Scientist: How does a helical minibinder hold on to a site that mixes exposed hydrophobic side chains with polar groups, spread over strands, loops and a helix? The target is a glyoxalase-like domain-containing protein from Actinomycetes.

Its sequence is: MAYDIHLVFDCRDVDKVSRFWLTALEGYNYPGSPPDQPAGSPPEGFDSWEAWADANGIPEDQRHTMRTIVDTQGNRPDIFFIAVPEGKVVKNRLHLDIKASKGLPADQVRARQDAEVERLVLAGAKVVARPAAGAVVMQDVEGNEFCIT

The 86-residue starting binder is: GDAEDAAENAAMDALPAEDARAQVSLIQAKALVAMAQRGSKSPAMKRIQSLTQELFRLFGEQKGERPSPEIMDTAHELRSAVRRLR

Structure prediction before any mutation:
């Protein structure tokens, strides 16, 4: 019997961090976002996530305490984002690898990695180290380390 | 089953305050996922919505770090209701 896991990010700003990881991890979306609309769109019948929250009786001062993104195919773990008052101080002891070049021939790996790095920098990530070979080390919008492999 | 739920509820009630709050937060997060994915049209989902609203209301009134007995009881019911969606 194997246990399921979830991933949890402690965040200063759950909106900012969840939107970054939604962008970084293709195939994830906010729960209830329609598959035939841009990722992050509000549920069918609502013009905004605020309208959804209103209809569901969520107080305004509690709408920024948590977020969740889910794999739309149901294969990868849910990722939770929980608001905390603390900022990041030291390097994380756990990080995610985005396997952007998995399955590619060796001569296509660098180009794929460079494309994903560029895309994620435009989304607000920072490059920490880009060695001549191997993984590119990056930080998300709150400084959480991750790698493009 | 019901016996396992009762034991789990009792164990959760016995947690230190910080840990109890963390468990309630996880239950709230899972309920919000269900509400966003399934809407509020079925009787089961209307109950989940009502319990979730009550839980947010109780937190808004809470003083101190330990969740009140009302918060814990509502969280237990919400956890059970969400689990029964399967």
């Amino acid at each position: 019997m194997a246990y399921d896991i979830h991933l949890v990010f402690d965040c200063r700003d759950v909106d900012k961090v969840s939107r970054f990881w939604l962008t970084a991890l293709e195939g994830y979306n906010y729960p209830g976002s329609p598959p035939d609309q841009p990722a992050g769109s509000p549920p069918e019948g609502f013009d905004s996530w605020e309208a959804w929250a209103d209809a569901n009786g969520i107080p305004e001062d509690q709408r920024h305490t948590m977020r969740t993104i889910v794999d739309t195919q149901g294969n990868r773990p849910d990722i939770f984002f929980i608001a905390v008052p603390e900022g990041k101080v030291v390097k994380n002891r756990l990080h995610l690898d985005i396997k952007a070049s998995k399955g590619l021939p060796a001569d296509q790996v660098r180009a794929r990695q460079d494309a994903e790095v560029e895309r994620l920098v435009l989304a607000g990530a920072k490059v920490v180290a880009r060695p001549a070979a191997g993984a590119v080390v990056m930080q998300d919008v709150e400084g959480n380390e991750f790698c493009i492999t | 089953g019901d016996a396992e739920d009762a034991a789990e509820n009792a164990a959760m009630d016995a947690l230190p305050a910080e840990d109890a709050r963390a468990q309630v937060s996880l239950i709230q997060a899972k309920a919000l996922v269900a509400m966003a994915q399934r809407g509020s049209k079925s009787p089961a989902m209307k109950r989940i919505q009502s319990l979730t609203q009550e839980l947010f209301r109780l937190f808004g009134e809470q003083k101190g770090e330990r969740p009140s007995p009302e918060i814990m009881d509502t969280a237990h019911e919400l956890r059970s209701a969400v689990r029964r969606l399967r």

Colleague: It has to cover nonpolar surface without crowding it or burying polar groups that lack partners. The structures and outcomes here are all model predictions, so experiments might show different effects on binding. Each candidate makes one replacement in the working design, meaning the best binder so far, and is compared with it.

Scientist: Binder Lys30, on helix 2, rests against target Phe80. What happens with Lys30 to Gln?

Colleague: The candidate ranks about level, so the working design stays as it is. Gln30 also rests against that ring, which suggests that the contact relies on the side chain's carbon stem more than its positive charge.

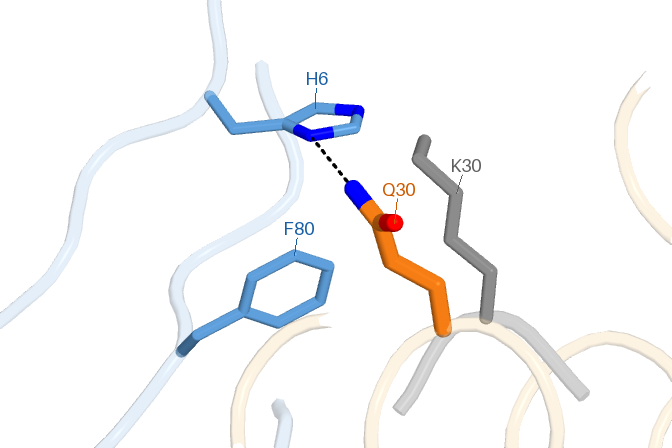
Binder Lys30 to Gln beside target His6 and Phe80, with the old side chain gray, the new one orange and target residues blue. Only one of the repeated predictions is pictured each time, with dashes for its possible hydrogen bonds; some don't hold up in repeat predictions, and the text doesn't count them.

Scientist: Farther along that helix, Ala36 sits against target Pro31 and Trp52. How does Ala36 to Ser fare?

Colleague: It ranks far lower, and the binder can no longer be placed reliably on the target. Serine adds only a hydroxyl, but shielding that group from water between nonpolar rings is probably costly.

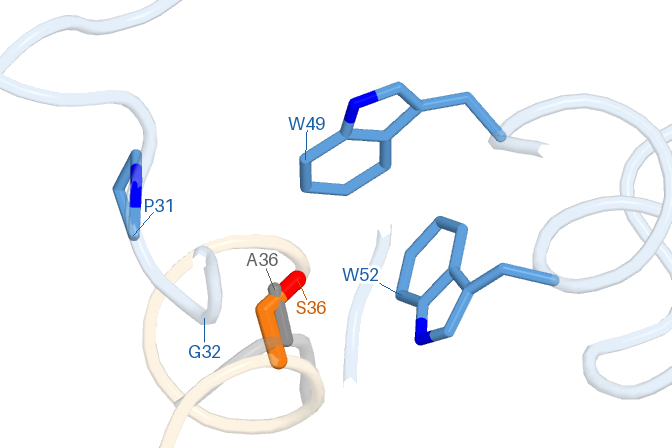
Binder Ala36 to Ser, with target Pro31, Gly32, Trp49 and Trp52.

Scientist: And Ala36 to Ile, facing the same proline and tryptophan?

Colleague: That also ranks far lower, with no dependable bound arrangement. Isoleucine is nonpolar, so the likely trouble is its branched bulk in a space that suits a methyl group.

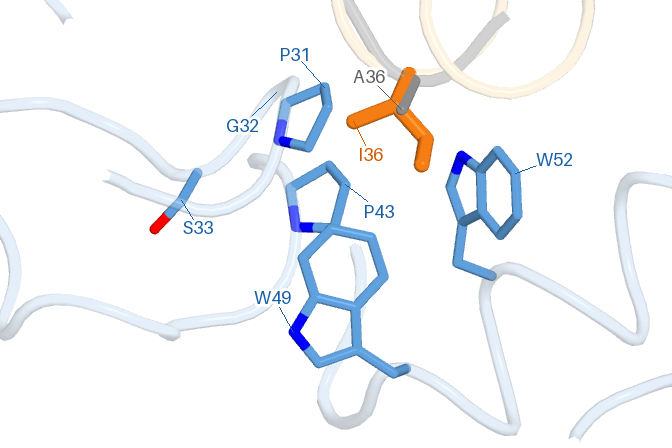
Binder Ala36 to Ile, laid onto the earlier design's pose, near target Pro31, Pro43, Trp49 and Trp52.

Scientist: Binder Ala22, earlier in helix 2, has no consistent contact with the target. What about Ala22 to His?

Colleague: This candidate ranks higher and becomes the working design. His22 lightly brushes Val8, Asp10 and Ile82 on the target's strands. Elsewhere, binder Phe56 gains contact with target Met66, while binder Leu26 loses target Phe80. A longer, partly polar side chain may suit this mixed patch, although such light contact leaves the cause uncertain.

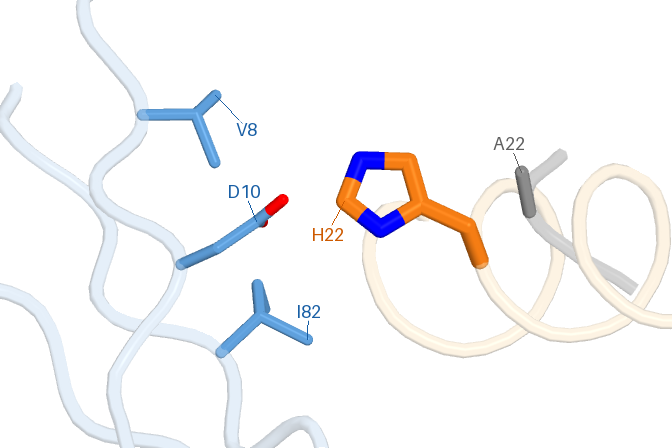
Binder Ala22 to His, with target Val8, Asp10 and Ile82.

Scientist: Back at the contact with target Phe80, what does binder Lys30 to Val do?

Colleague: It ranks lower, so lysine stays. Val30 still meets the ring, but neighboring binder Ala29 loses target Met66. Unlike lysine and glutamine, valine branches next to the backbone and favors helices less, which may disturb the local fit.

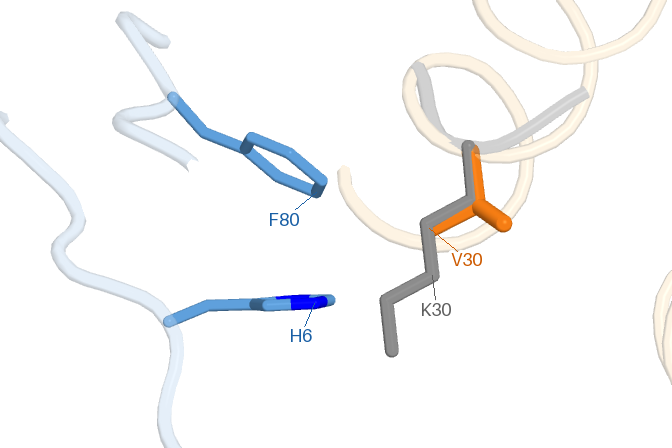
Binder Lys30 to Val beside target His6 and Phe80.

Scientist: Suppose the binder's methyl against target Pro31 and Trp52 gives way to a ring, with Ala36 to Tyr?

Colleague: The result ranks far lower, and no convincing complex emerges. Aromatic rings often stack well on proline and tryptophan, but they need room, and the helix probably lies too close here.

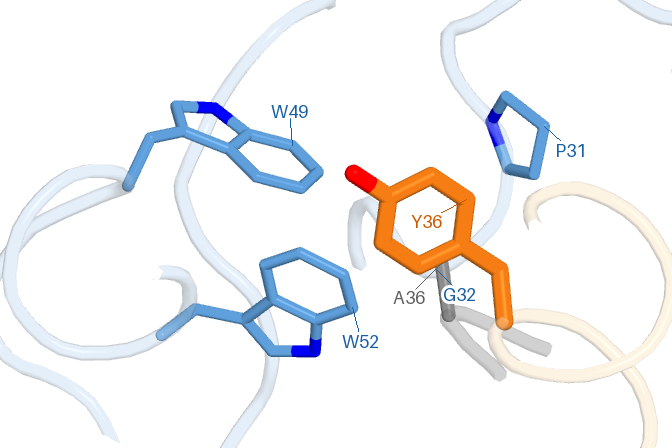
Binder Ala36 to Tyr among target Pro31, Gly32, Trp49 and Trp52.

Scientist: Binder Leu32, on helix 2, nestles against target Trp52, Ile58 and Met66. Where does Leu32 to Phe rank?

Colleague: Far lower than the working design, with the binder's placement left uncertain. Both residues are hydrophobic, so shape is the likely issue: a broad, rigid ring may not fit where leucine's forked tip does.

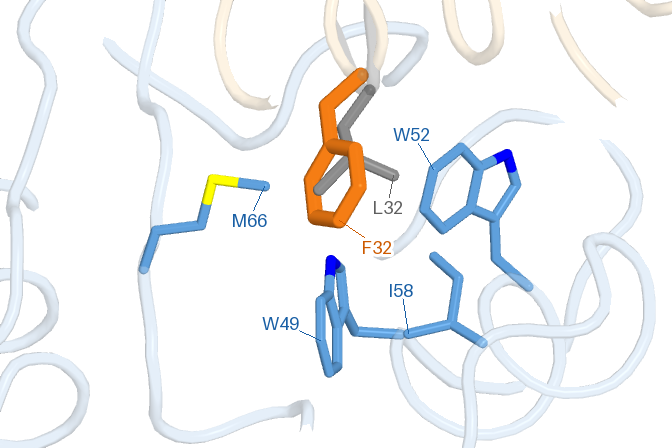
Binder Leu32 to Phe, with target Trp49, Trp52, Ile58 and Met66.

Scientist: On helix 3, binder Phe56 lies across target Ile58, Pro59, Gln62 and Met66. What follows from Phe56 to Gly?

Colleague: That candidate ranks far lower and yields no trustworthy docked structure. Glycine removes the whole side chain covering this loop and the adjoining strand, and its flexibility may also loosen the helix.

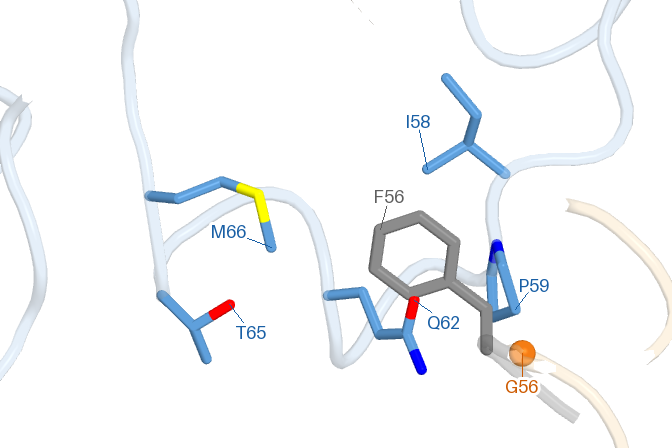
Binder Phe56 to Gly near target Ile58, Pro59, Gln62 and Met66.

Scientist: About a turn along, binder Phe59 only grazes target Gln62. What about Phe59 to Val?

Colleague: It ranks higher, so Val59 joins His22 in the working design. Valine grazes the same glutamine, and binder Met35 now meets target Trp52. The local contacts don't explain the gain, though losing a bulky ring at the edge might let the helices settle differently.

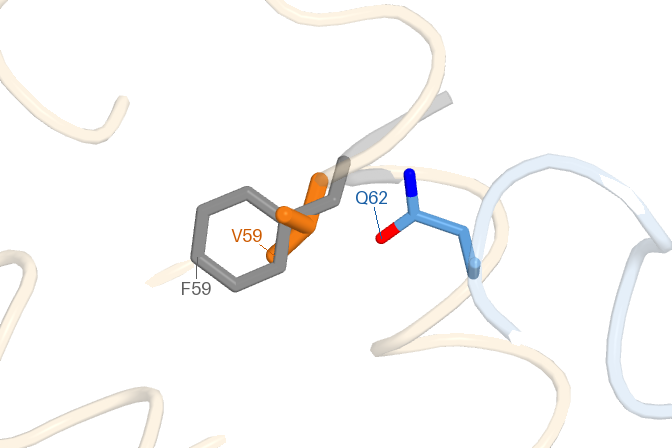
Binder Phe59 to Val beside target Gln62.

Scientist: Binder Gln37, on helix 2, leans on target Pro31. Does Gln37 to Met change anything?

Colleague: The ranking is essentially unchanged, and glutamine stays. Met37 leans on the same proline, so the amide seems unnecessary for that contact, and a more hydrophobic side chain offers no evident advantage.

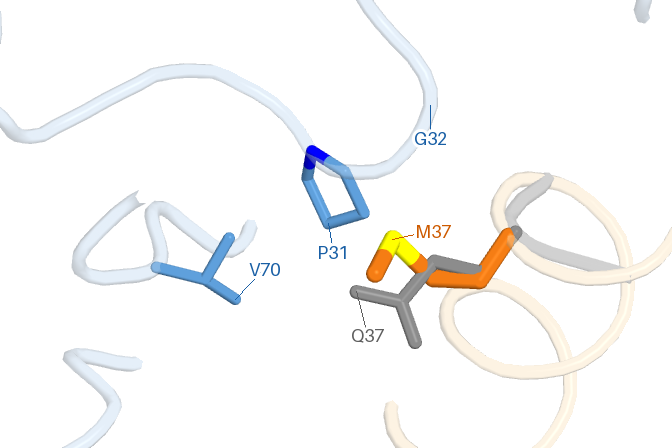
Binder Gln37 to Met, with target Pro31, Gly32 and Val70.

Scientist: On the same helix, Met35 contacts target Trp52 and Asn56. How does Met35 to Leu compare?

Colleague: Leucine ranks higher and is carried forward with His22 and Val59. It touches those target residues more lightly than methionine does, so added contact is no explanation. Perhaps a less flexible side chain that strongly favors helices steadies this stretch.

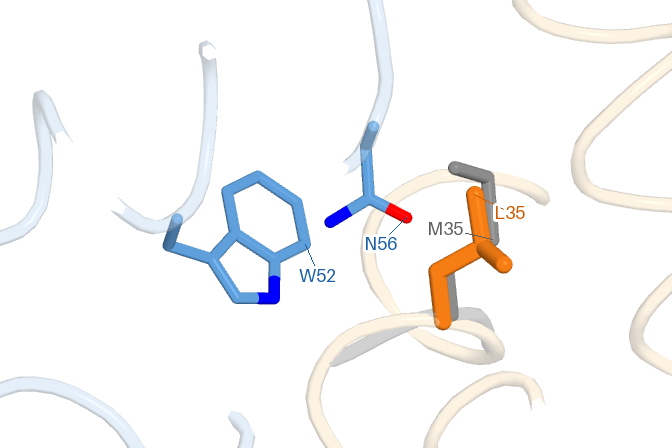
Binder Met35 to Leu beside target Trp52 and Asn56.

Scientist: Binder Lys30 to Glu reverses the charge resting against target Phe80. What is the outcome?

Colleague: The two rank about equally, and the working design keeps lysine. Glu30 holds the ring contact, although binder Leu26 loses target Ile82. With lysine, glutamine and glutamate comparable and valine lower, an unbranched stem appears to matter more than charge.

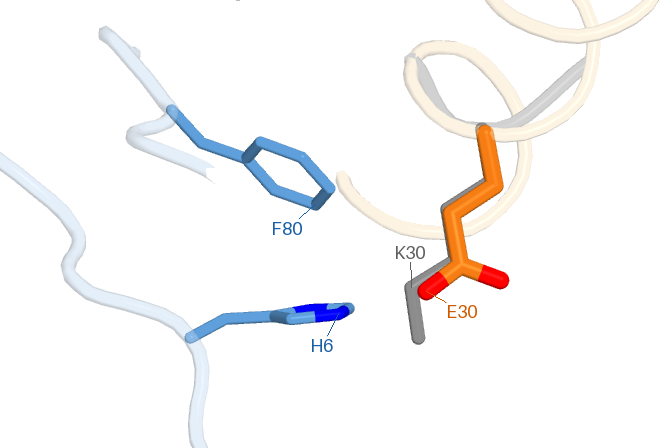
Binder Lys30 to Glu, with target His6 and Phe80.

Scientist: Binder Ser25, in helix 2, touches target Ile82. What does Ser25 to Pro give?

Colleague: A near tie, so it is not adopted. Pro25 keeps that contact. Binder Arg21 gains a salt bridge to target Glu86, binder His22 a hydrogen bond to target Asp10, and binder Leu26 a contact with target Phe80. Proline usually strains a helix, so these gains may simply offset a backbone cost.

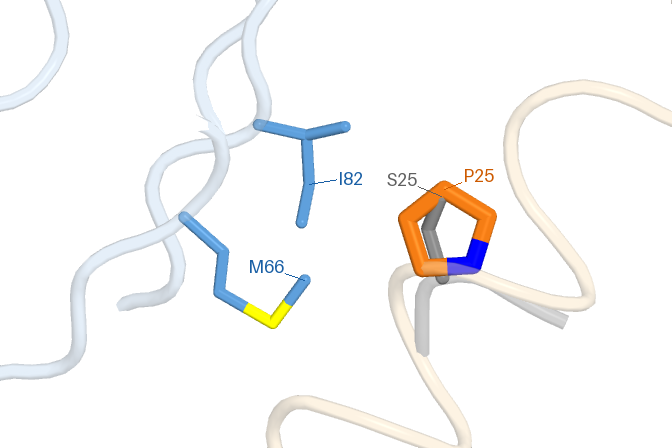
Binder Ser25 to Pro near target Met66 and Ile82.

Scientist: Return to the binder ring over target Ile58, Pro59, Gln62 and Met66. How does Phe56 to Ile do?

Colleague: It ranks far lower. Ile56 keeps the loop contacts but misses target Met66, which binder Ala29 also loses. Binder Glu18 is no longer close to the like charge of target Glu86, but any relief is evidently insufficient. Together with glycine, this suggests the position needs phenylalanine's reach and breadth.

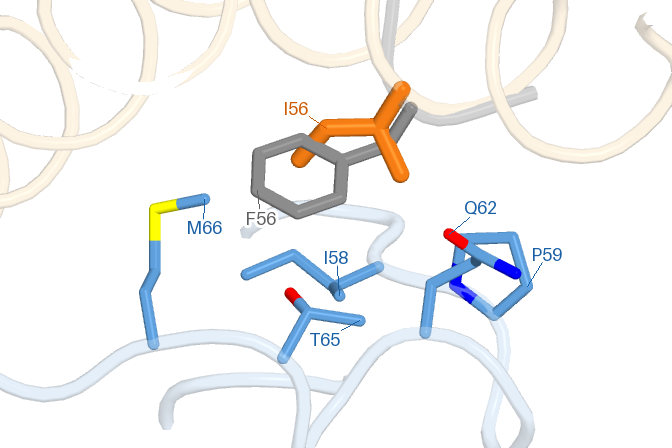
Binder Phe56 to Ile, with target Ile58, Pro59, Gln62 and Met66.

Scientist: What if the binder residue leaning on target Pro31 takes a charge, with Gln37 to Arg?

Colleague: It ranks about the same and is set aside. Arg37 skims target Pro31, Gly32 and Val70, while binder Leu26 trades target Ile82 for Phe80. The position seems open enough to accept long side chains of quite different chemistry.

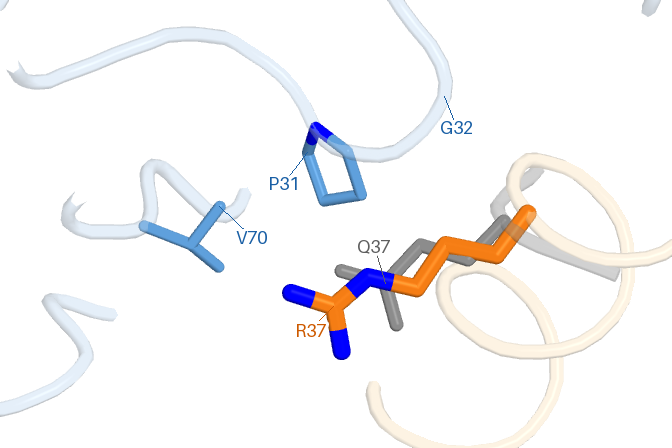
Binder Gln37 to Arg near target Pro31, Gly32 and Val70.

Scientist: And binder Ser25 to Leu, where serine touches target Ile82?

Colleague: Neither appreciably higher nor lower, so serine remains. Leu25 meets the same isoleucine, as does binder His22, which also hydrogen-bonds to target Asp10. Binder Arg21 gains a hydrogen bond to the backbone of target Ala83. As with proline, extra modelled contacts at this end need not mean stronger predicted binding.

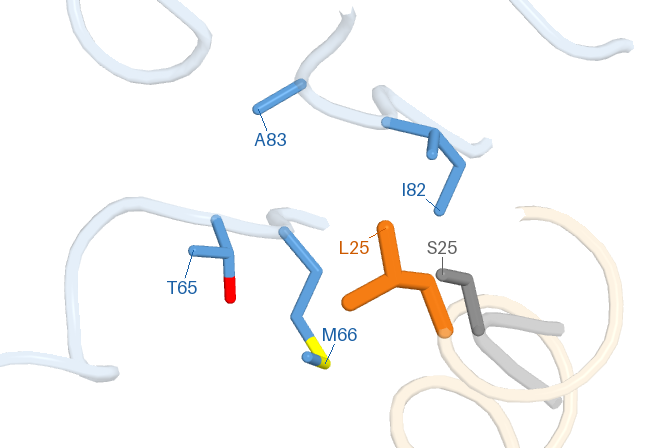
Binder Ser25 to Leu, with target Thr65, Met66, Ile82 and Ala83.

Scientist: Binder Thr52, on helix 3, just reaches target Ile58. What comes of Thr52 to Met?

Colleague: The candidate ranks lower, and threonine stays. Met52 makes fuller contact, against target Asn56 and Ile58, so the contacts alone don't account for the drop. Confining a long, flexible side chain there may cost more than it returns.

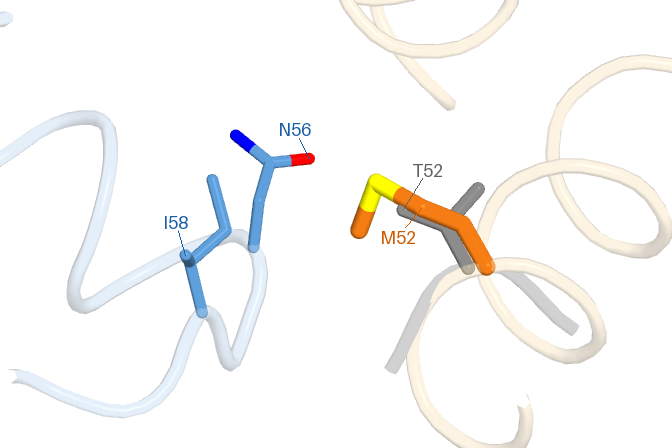
Binder Thr52 to Met beside target Asn56 and Ile58.

Scientist: Binder Ala36 to Gly removes the methyl facing target Pro31 and Trp52. Where does that land?

Colleague: It ranks lower, though the fall is smaller than for the other replacements here. Gly36 only brushes target Pro31, Gly32 and Trp52. Binder Val33 gains target Val70, but binder Leu26 and Ala29 lose target Ile82 and Met66, respectively. Glycine probably fits while underfilling the space and weakening the helix.

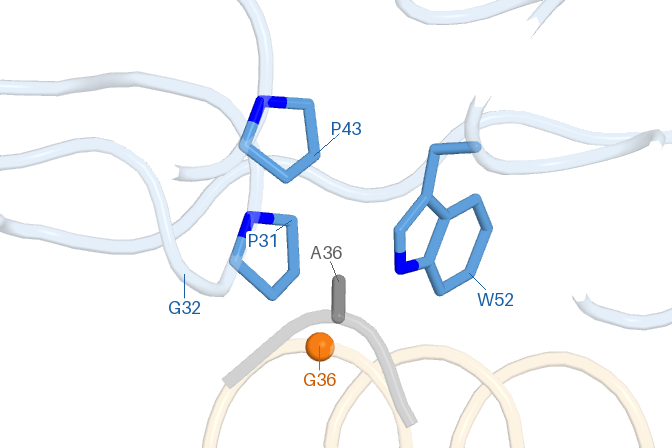
Binder Ala36 to Gly, with target Pro31, Gly32, Pro43 and Trp52.

Scientist: Binder Ala29, in helix 2, sits against target Met66 and Phe80. What about Ala29 to Pro?

Colleague: This ranks far lower, without a reliable bound structure. Proline lacks the backbone hydrogen used in helical bonding. It is tolerated at binder position 25, but a distortion here, in the middle of the contact face, is probably harder to absorb.

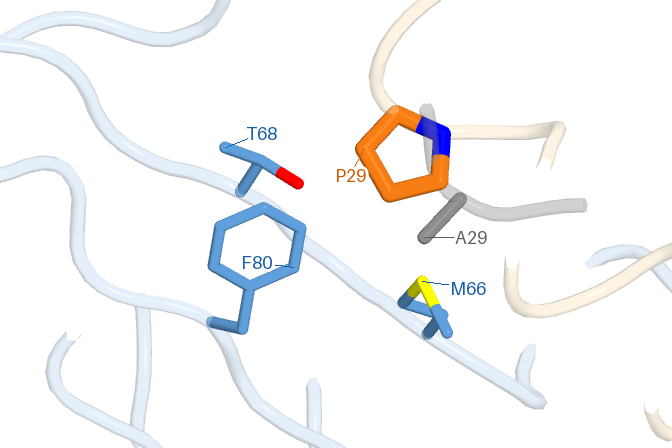
Binder Ala29 to Pro near target Met66, Thr68 and Phe80.

Scientist: Which design is best overall?

Colleague: The one carrying Ala22 to His, Met35 to Leu and Phe59 to Val. It ranks far higher than the start, and its interface is predicted with confidence.

Its sequence is: GDAEDAAENAAMDALPAEDARHQVSLIQAKALVALAQRGSKSPAMKRIQSLTQELFRLVGEQKGERPSPEIMDTAHELRSAVRRLR

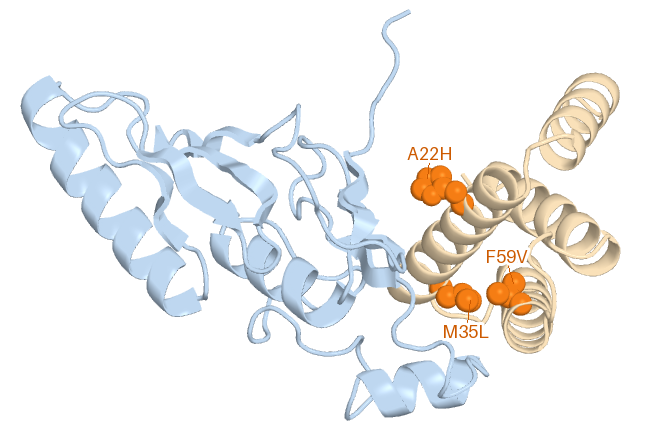
The whole final complex, with the target pale blue, the binder pale orange and side chains that differ from the start as orange spheres.

Scientist: So what does this target want from a binder?

Colleague: The predictions favor a closely fitted nonpolar center. On the binder, that means alanine at 36 against target Pro31 and Trp52, leucine at 32 against target Trp52, Ile58 and Met66, and phenylalanine at 56 reaching from the target's Ile58 loop to its Met66. Binder Ala29 suits the surface at target Met66 and Phe80, though only proline is compared with it. Binder Val33 against target Pro31 and Thr68, and binder Gln49 hydrogen-bonding to target Asn56 and the Ala55 backbone, also belong to the modelled interface, but no candidate tests them.

Around that center, the predictions favor binder His22, Leu35 and Val59, although each touches the target only lightly. Binder positions 25 and 37 accept varied side chains, and 30 accepts either charge on an unbranched stem. They favor avoiding bulk, a hydroxyl or glycine at 36, phenylalanine at 32, smaller residues at 56, proline at 29, valine at 30 and methionine at 52.